The target is a bacterial TIGR04338 family metallohydrolase.

Target sequence: MTTQNRDVHRSAVYRAEDQWSATLDRGGVVDFFGSVIDVPEQLRFGSLEAAQTYVDDVVAHLGVPPVRVRHRRGGTRAHFSQGEIAIPTTHGWAMRESVVLHEVAHHVCFTDRSSGAHDRYFAATMLVLADIRFGPGAALLLRTGYQAAGVPVEETV

Starting binder sequence: ESLLEIVVDAFYEETGEEVSEEDLQKVADYLDKETKEHPSPDAAIRIAMNAVLYLLKKAGVDLSAKQ

Here is the predicted structure of the unmutated complex.
């Protein structure tokens, strides 16, 4: 009974992404010099169908295989399981663009590396997705958050 | 390593420019004050992000990203 290869950065990834997602939800941040700073506002999906359409567009743009988005039973967080993205649709916070992109990053890493861990490759994939969907400013914020949380961020593959 | 290094490096990566000496002092003071007042790991992340946002806005970087 040994637990080698644990997902040691899971908590740090979620901490950084929670702060990043909160910033995107506000469309700005409380500044420290009297200025309000505008950032892109993330999408919120009203249905699984809307989330599926979004995911289909993202994966097609990346040139990776399609992935099914389905309802998650018995949970409060979205996850990537059995090659599919599962979203607990009864939790509005889980129907946010940043949360769905997190699961797309798992799909990409699973496809490319057979990996489900929140490792450096996951973080790099998530940063690419953030750049594509929100632009370089939002991606830089996520990178900053990952680094501040202690998530390894590699420069390039 | 430090939050200041993370913030300064992020600004350079995006803009290709060094943070001015004046802004470096302002950011350093902000990070020191805020992390002492709000010592949680979650706060450190938020504080670092806020510092990066300030520098980018001051440099005129368009933060309202497009699709």
């Amino acid at each position: 009974m040994t637990t080698q290869n644990r997902d040691v950065h899971r908590s740090a990834v979620y901490r950084a992404e929670d702060q990043w997602s909160a910033t995107l939800d506000r469309g700005g941040v409380v500044d420290f010099f009297g200025s309000v700073i505008d950032v892109p506002e993330q999408l919120r999906f009203g249905s699984l169908e809307a989330a599926q359409t979004y995911v289909d567009d993202v994966v097609a743009h990346l040139g990776v295989p399609p992935v099914r988005v389905r309802h998650r039973r018995g949970g409060t967080r979205a996850h990537f399981s059995q090659g599919e993205i599962a979203i607990p649709t009864t939790h509005g916070w889980a129907m946010r663009e940043s949360v769905v992109l997190h699961e797309v990053a798992h799909h990409v890493c699973f496809t490319d590396r057979s990996s489900g861990a929140h490792d450096r490759y996951f973080a790099a994939t998530m940063l690419v997705l953030a750049d594509i969907r929100f632009g370089p400013g939002a991606a830089l914020l996520l990178r900053t958050g990952y680094q501040a949380a202690g998530v390894p961020v590699e420069e390039t593959v | 390593e430090s939050l200041l290094e993370i913030v300064v490096d992020a600004f350079y990566e995006e803009t290709g420019e060094e943070v001015s000496e004046e802004d470096l002092q302002k950011v350093a003071d902000y990070l020191d004050k805020e992390t002492k007042e709000h010592p949680s790991p979650d706060a450190a992340i938020r504080i670092a992000m806020n510092a990066v946002l300030y520098l980018l806005k001051k440099a005129g970087v368009d933060l309202s990203a497009k699709q």

Every structure and every shift in binding described here is computed rather than measured.

Q: The binder's A10, in helix 1, rests against the target's L140. Would you expect A10Y to loosen this binder's hold on the target?

A: Yes, the predicted hold is far looser, so the starting binder remains the best design so far. The tyrosine cannot be placed reliably, leaving no contacts to interpret. Its ring may be too bulky here.

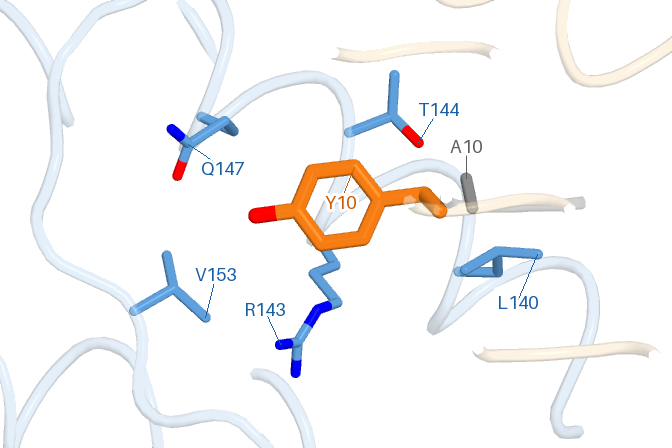
A10Y near target L140, R143, T144 and Q147, with the old side chain gray, the new one orange and target residues blue. Throughout, dashed lines are the polar contacts of just the one model drawn; the description keeps to bonds found in a majority of the models.

Q: The binder's V52, in helix 3, touches target L140, L141 and T144. Does V52W affect binding?

A: It seems to: predicted binding weakens greatly. Tryptophan keeps L140 and L141 but loses T144, while binder A10 and L56 both lose target L140. The large ring probably wedges the surfaces apart.

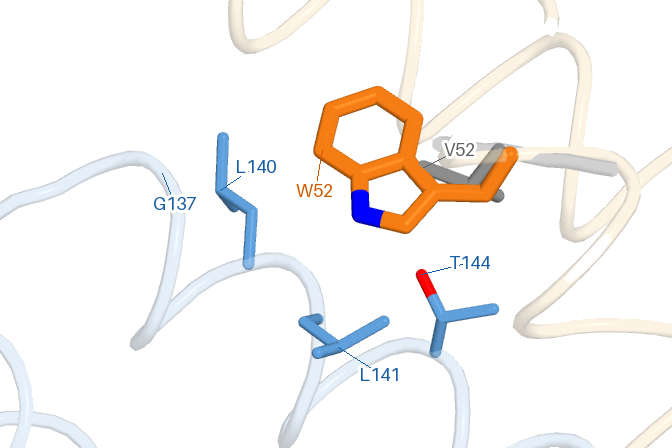
V52W beside target G137, L140, L141 and T144.

Q: In helix 2, the binder's K26 lies against target F33. Would the K26L mutant have a weaker grip?

A: No, binding is expected to hold steady. Leucine also meets F33, suggesting that the ring accepts a hydrocarbon neighbor with or without a charged tip. Neutral changes, like harmful ones, are left behind.

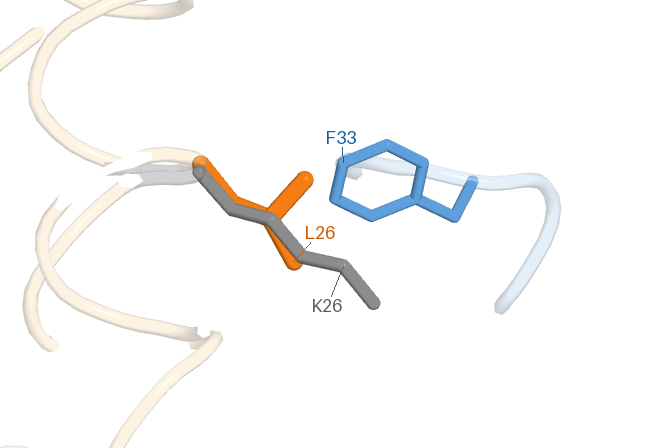
K26L beside target F33.

Q: The binder's Y30, also in helix 2, contacts target F32. Would you expect Y30E to loosen the hold?

A: No, the modelled hold is about the same. Glutamate touches target F32 and F33, while binder A51 gains target F32 and binder L53 gains target V30. These contacts may offset the loss of the aromatic ring.

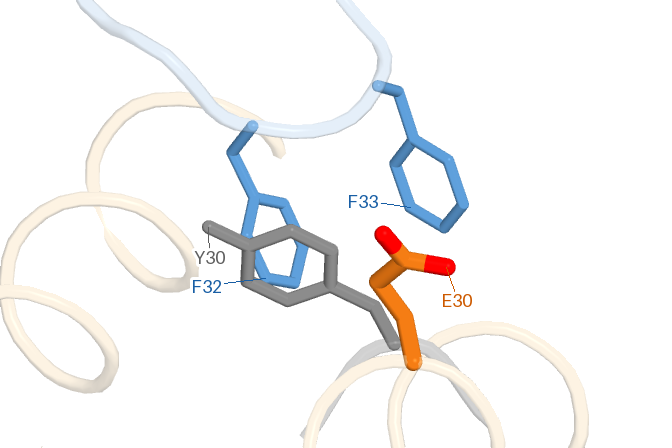
Y30E with target F32 and F33.

Q: The binder's L56, in helix 3, leans on target L140. Does L56E make a difference to binding?

A: Apparently so: predicted binding weakens. Glutamate still reaches L140, but binder V52 loses target L141. A carboxylate is probably a poor partner for these leucines, which cannot replace the water it sheds.

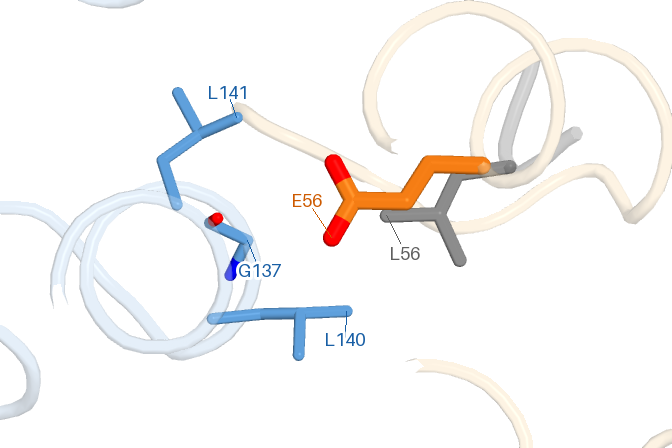
L56E near target G137, L140 and L141.

Q: The binder's A48, in helix 3, only grazes target T144 and A148. Would A48L hurt the grip?

A: Yes, it is predicted to weaken binding. Leucine settles against A148, and binder K66 gains a salt bridge to target E97 and contact with target F134. These gains do not explain the decline.

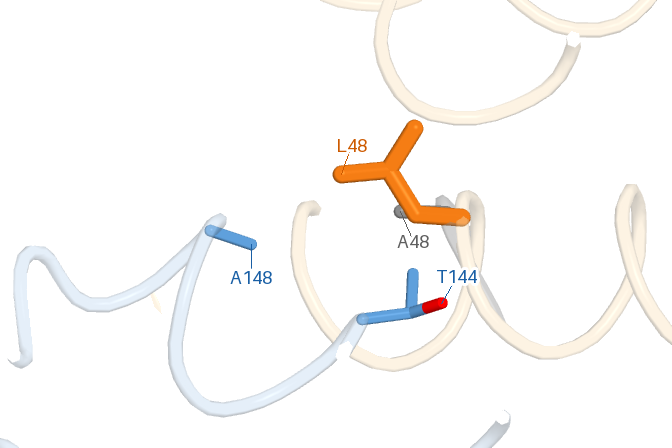
A48L beside target T144 and A148.

Q: The binder's Y54, in helix 3, sits against target F33. Would you expect Y54R to loosen the hold?

A: Yes, the computed hold loosens sharply. Arginine touches target F32 and F33, and binder D42 gains target R15, but binder L56 loses target L140. A ring may suit this aromatic patch better than a long, charged chain.

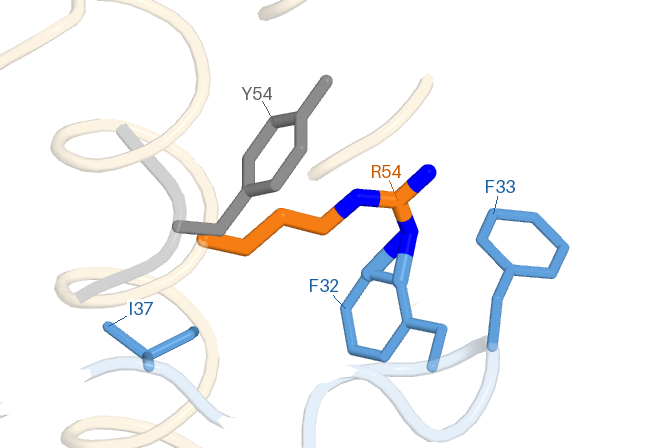
Y54R with target F32, F33 and I37.

Q: Back in helix 1, the binder's A10 touches target L140. Tell me whether A10N affects binding.

A: It seems to: predicted binding improves, and this mutant becomes the best design so far. Asparagine lies against target L140 and R143 and hydrogen-bonds to R143, T144 and Q147. Its compact amide can both donate and accept such bonds, which probably outweighs binder V52 losing target L140 and L141.

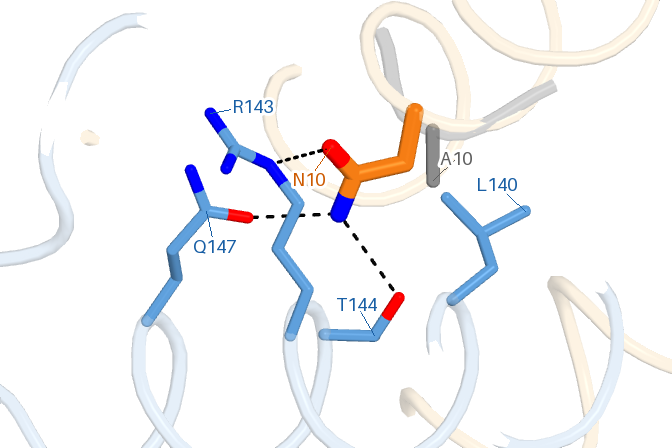
A10N among target L140, R143, T144 and Q147.

Q: With A10N carried forward, the binder's A44, in helix 3, just brushes target A148. Would A44L hurt the grip?

A: No, predicted binding holds steady. Leucine hardly reaches A148 either, so this position is probably too peripheral for the added bulk to matter.

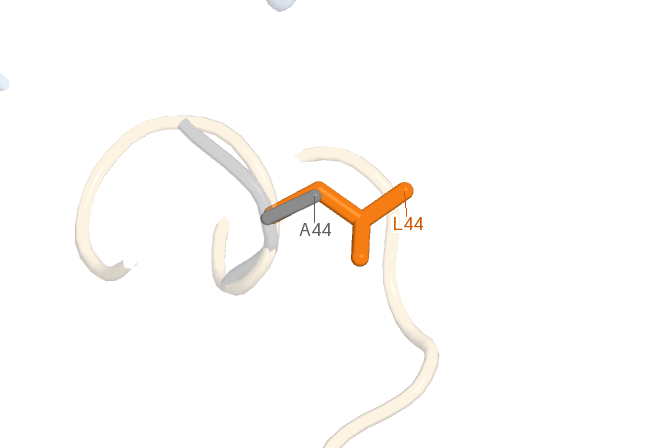
A44L, with no target residue near enough to draw.

Q: The binder's L53, in helix 3, nestles against target I37 and L141. Would you expect L53F to loosen the hold?

A: Yes, the predicted hold loosens. Phenylalanine keeps those partners and adds target D38 and V39, while binder K66 gains target R133. The contacts alone do not explain the loss, though a rigid ring may fit less comfortably than leucine.

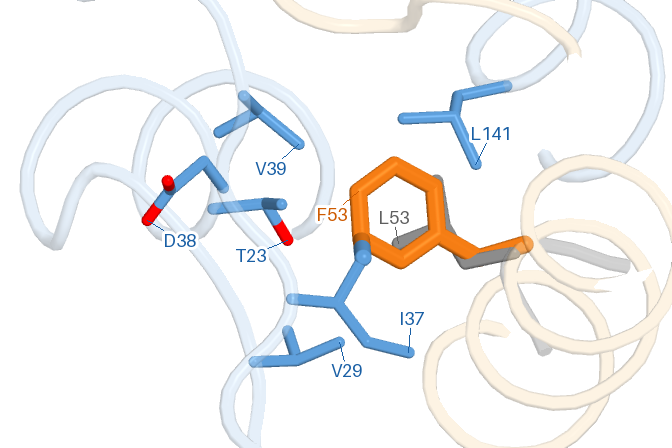
L53F among target I37, D38, V39 and L141.

Q: The binder's A51, in helix 3, makes only glancing contact with target F32. Does A51Y affect binding?

A: It appears to: computed binding is much weaker. Tyrosine does reach target F32 and F33, but making room for it may strain a spot that suits a small side chain.

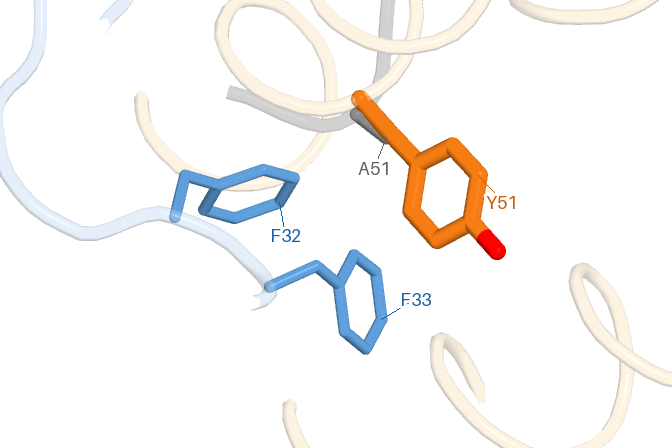
A51Y beside target F32 and F33.

Q: The binder's I6, in helix 1, rests on target T144 and Q147. Would I6K hurt the grip?

A: Yes, it is predicted to weaken binding greatly. Lysine trades that packing for a hydrogen bond to Q147's backbone. Binder L3 loses target A148, and binder N10 loses its bond to target R143. Gains elsewhere, including a salt bridge from binder D42 to target R15, apparently cannot make up for disturbing helix 1.

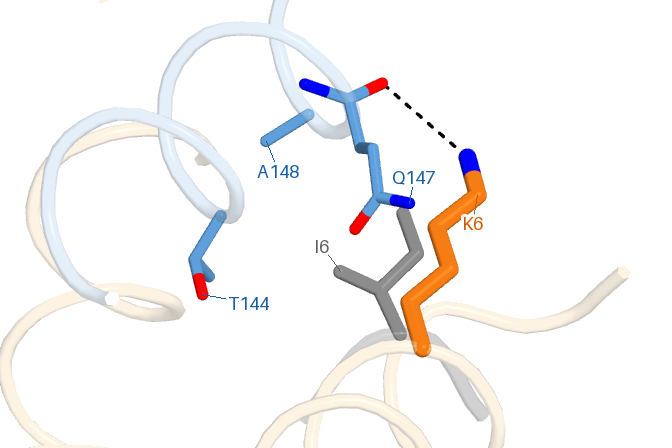
I6K near target T144, Q147 and A148.

Q: In the best design so far, binder Y54 touches target F32 and F33. Would you expect Y54H to loosen the hold?

A: No, the predicted hold is essentially unchanged, and tyrosine stays. Histidine keeps F33 and hydrogen-bonds to target D31, perhaps compensating for the loss of F32. Unlike arginine, it preserves an aromatic ring.

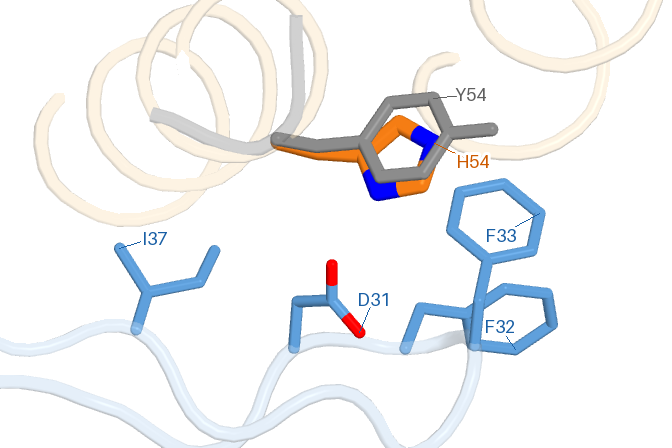
Y54H with target D31, F32, F33 and I37.

Q: The binder's K57, in helix 3, hydrogen-bonds to the backbone of target V36 and lies along target I37. Tell me whether K57L affects binding.

A: It seems to: modelled binding weakens. Leucine touches target S35 and I37 without the hydrogen bond, and binder L63 gains target V39. A branched, nonpolar group may sit poorly beside this strand's polar backbone.

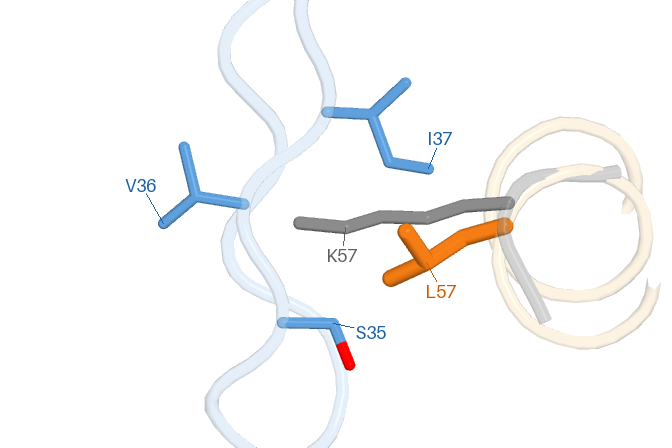
K57L beside target S35, V36 and I37.

Q: Consider binder I6 again, against target T144 and Q147. Would the I6L mutant have a weaker grip?

A: Yes, binding is expected to weaken. Leucine keeps those partners and adds target A148, but binder L3 loses A148, as it does with I6K. Shifting the side chain's branch point may displace this neighbor.

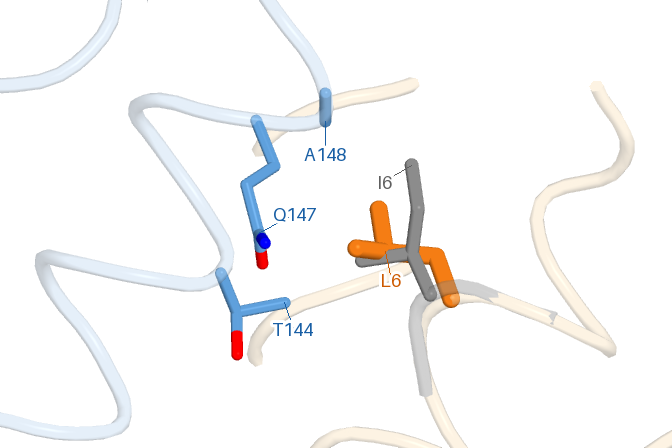
I6L near target T144, Q147 and A148.

Q: The binder's D42, in helix 3, skims target R15 and Q19. Would you expect D42I to loosen the hold?

A: Yes, the computed hold loosens, although isoleucine makes fuller contact with both and binder L63 gains target V39. Aspartate's negative charge probably suits the surroundings of the positive R15 better than a hydrocarbon does.

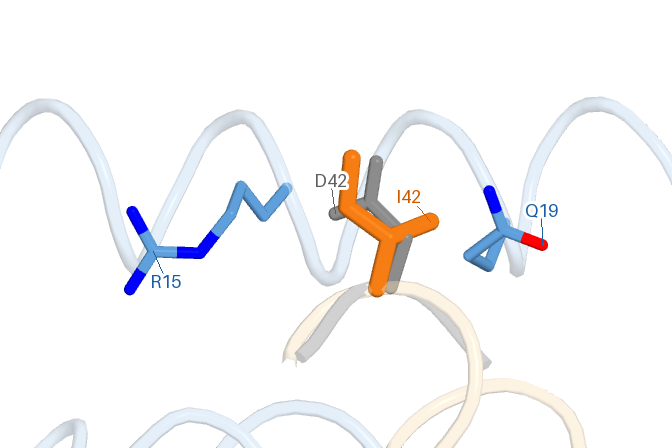
D42I beside target R15 and Q19.

Q: Binder K57 still bonds to the backbone of target V36 and touches target I37. Does K57G affect binding?

A: It doesn't appear to: predicted binding is about the same. Glycine scarcely reaches I37, while binder N50 gains target F32. The hydrogen bond thus seems dispensable, and the K57L result more likely reflects leucine's own fit.

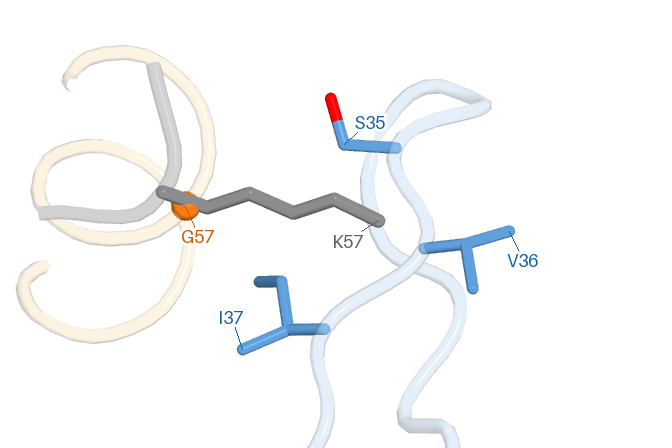
K57G beside target S35, V36 and I37.

Q: The binder's L63, in the loop after helix 3, contacts target G137. Would L63I hurt the grip?

A: No, it is predicted to improve it, making this mutant the best design so far. Isoleucine keeps G137 and adds target V39 and P40. Binder L53 also gains target V39, and binder S64 gains target D38 and V39. Branching closer to the backbone may seat the loop more snugly.

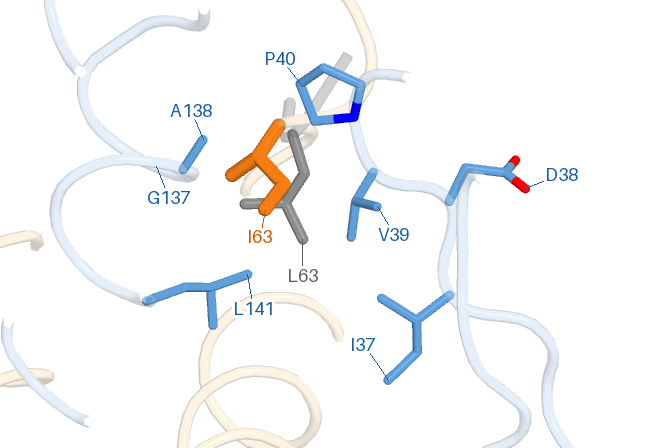
L63I among target D38, V39, P40 and G137.

Q: Binder L53 now touches target V29, I37, V39 and L141. Would you expect L53E to loosen the hold?

A: Yes, the predicted hold is far looser. Glutamate keeps only I37 and L141, and binder Y54 loses target D31. Burying a charge in this hydrophobic pocket is probably costly.

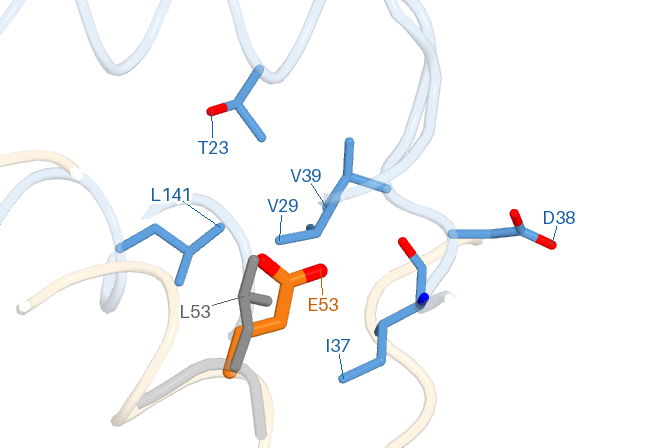
L53E among target V29, I37, V39 and L141.

The best design overall is A10N+L63I, with a confidently modelled interface and far better predicted binding than the starting binder.

Final sequence: ESLLEIVVDNFYEETGEEVSEEDLQKVADYLDKETKEHPSPDAAIRIAMNAVLYLLKKAGVDISAKQ

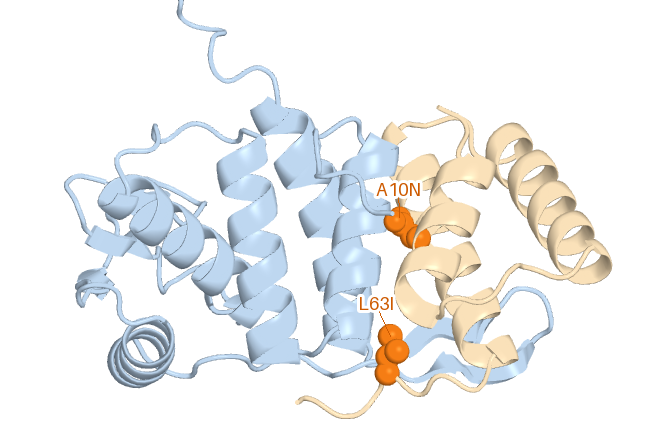
The final complex, with the target pale blue, the binder pale orange and the A10N+L63I side chains as orange spheres.

The predictions favor a closely fitted hydrophobic interface with well-placed polar groups. In binder helix 3, I45 and M49 lie against the target helices around Q19 and G145, though neither is varied here. Leucine is preferred at binder position 53, in the pocket of target V29, I37, V39 and L141, and at 56, against target L140. Binder position 54 accepts tyrosine or histidine beside target F33.

In binder helix 1, the predictions favor isoleucine at 6 and asparagine at 10, whose amide bonds to target R143, T144 and Q147. In the binder's loop, they favor isoleucine at 63, against target V39, P40 and G137. Binder positions 26, 30 and 44 tolerate the changes tried, and 57 accepts glycine but not leucine.

On the same predictions, a binder should avoid bulky replacements at 10, 48, 51, 52 and 53, charges at 6, 53, 54 and 56, and a hydrophobic replacement for its D42. Extra contacts appear to help only when the side chain's shape and polarity suit the site.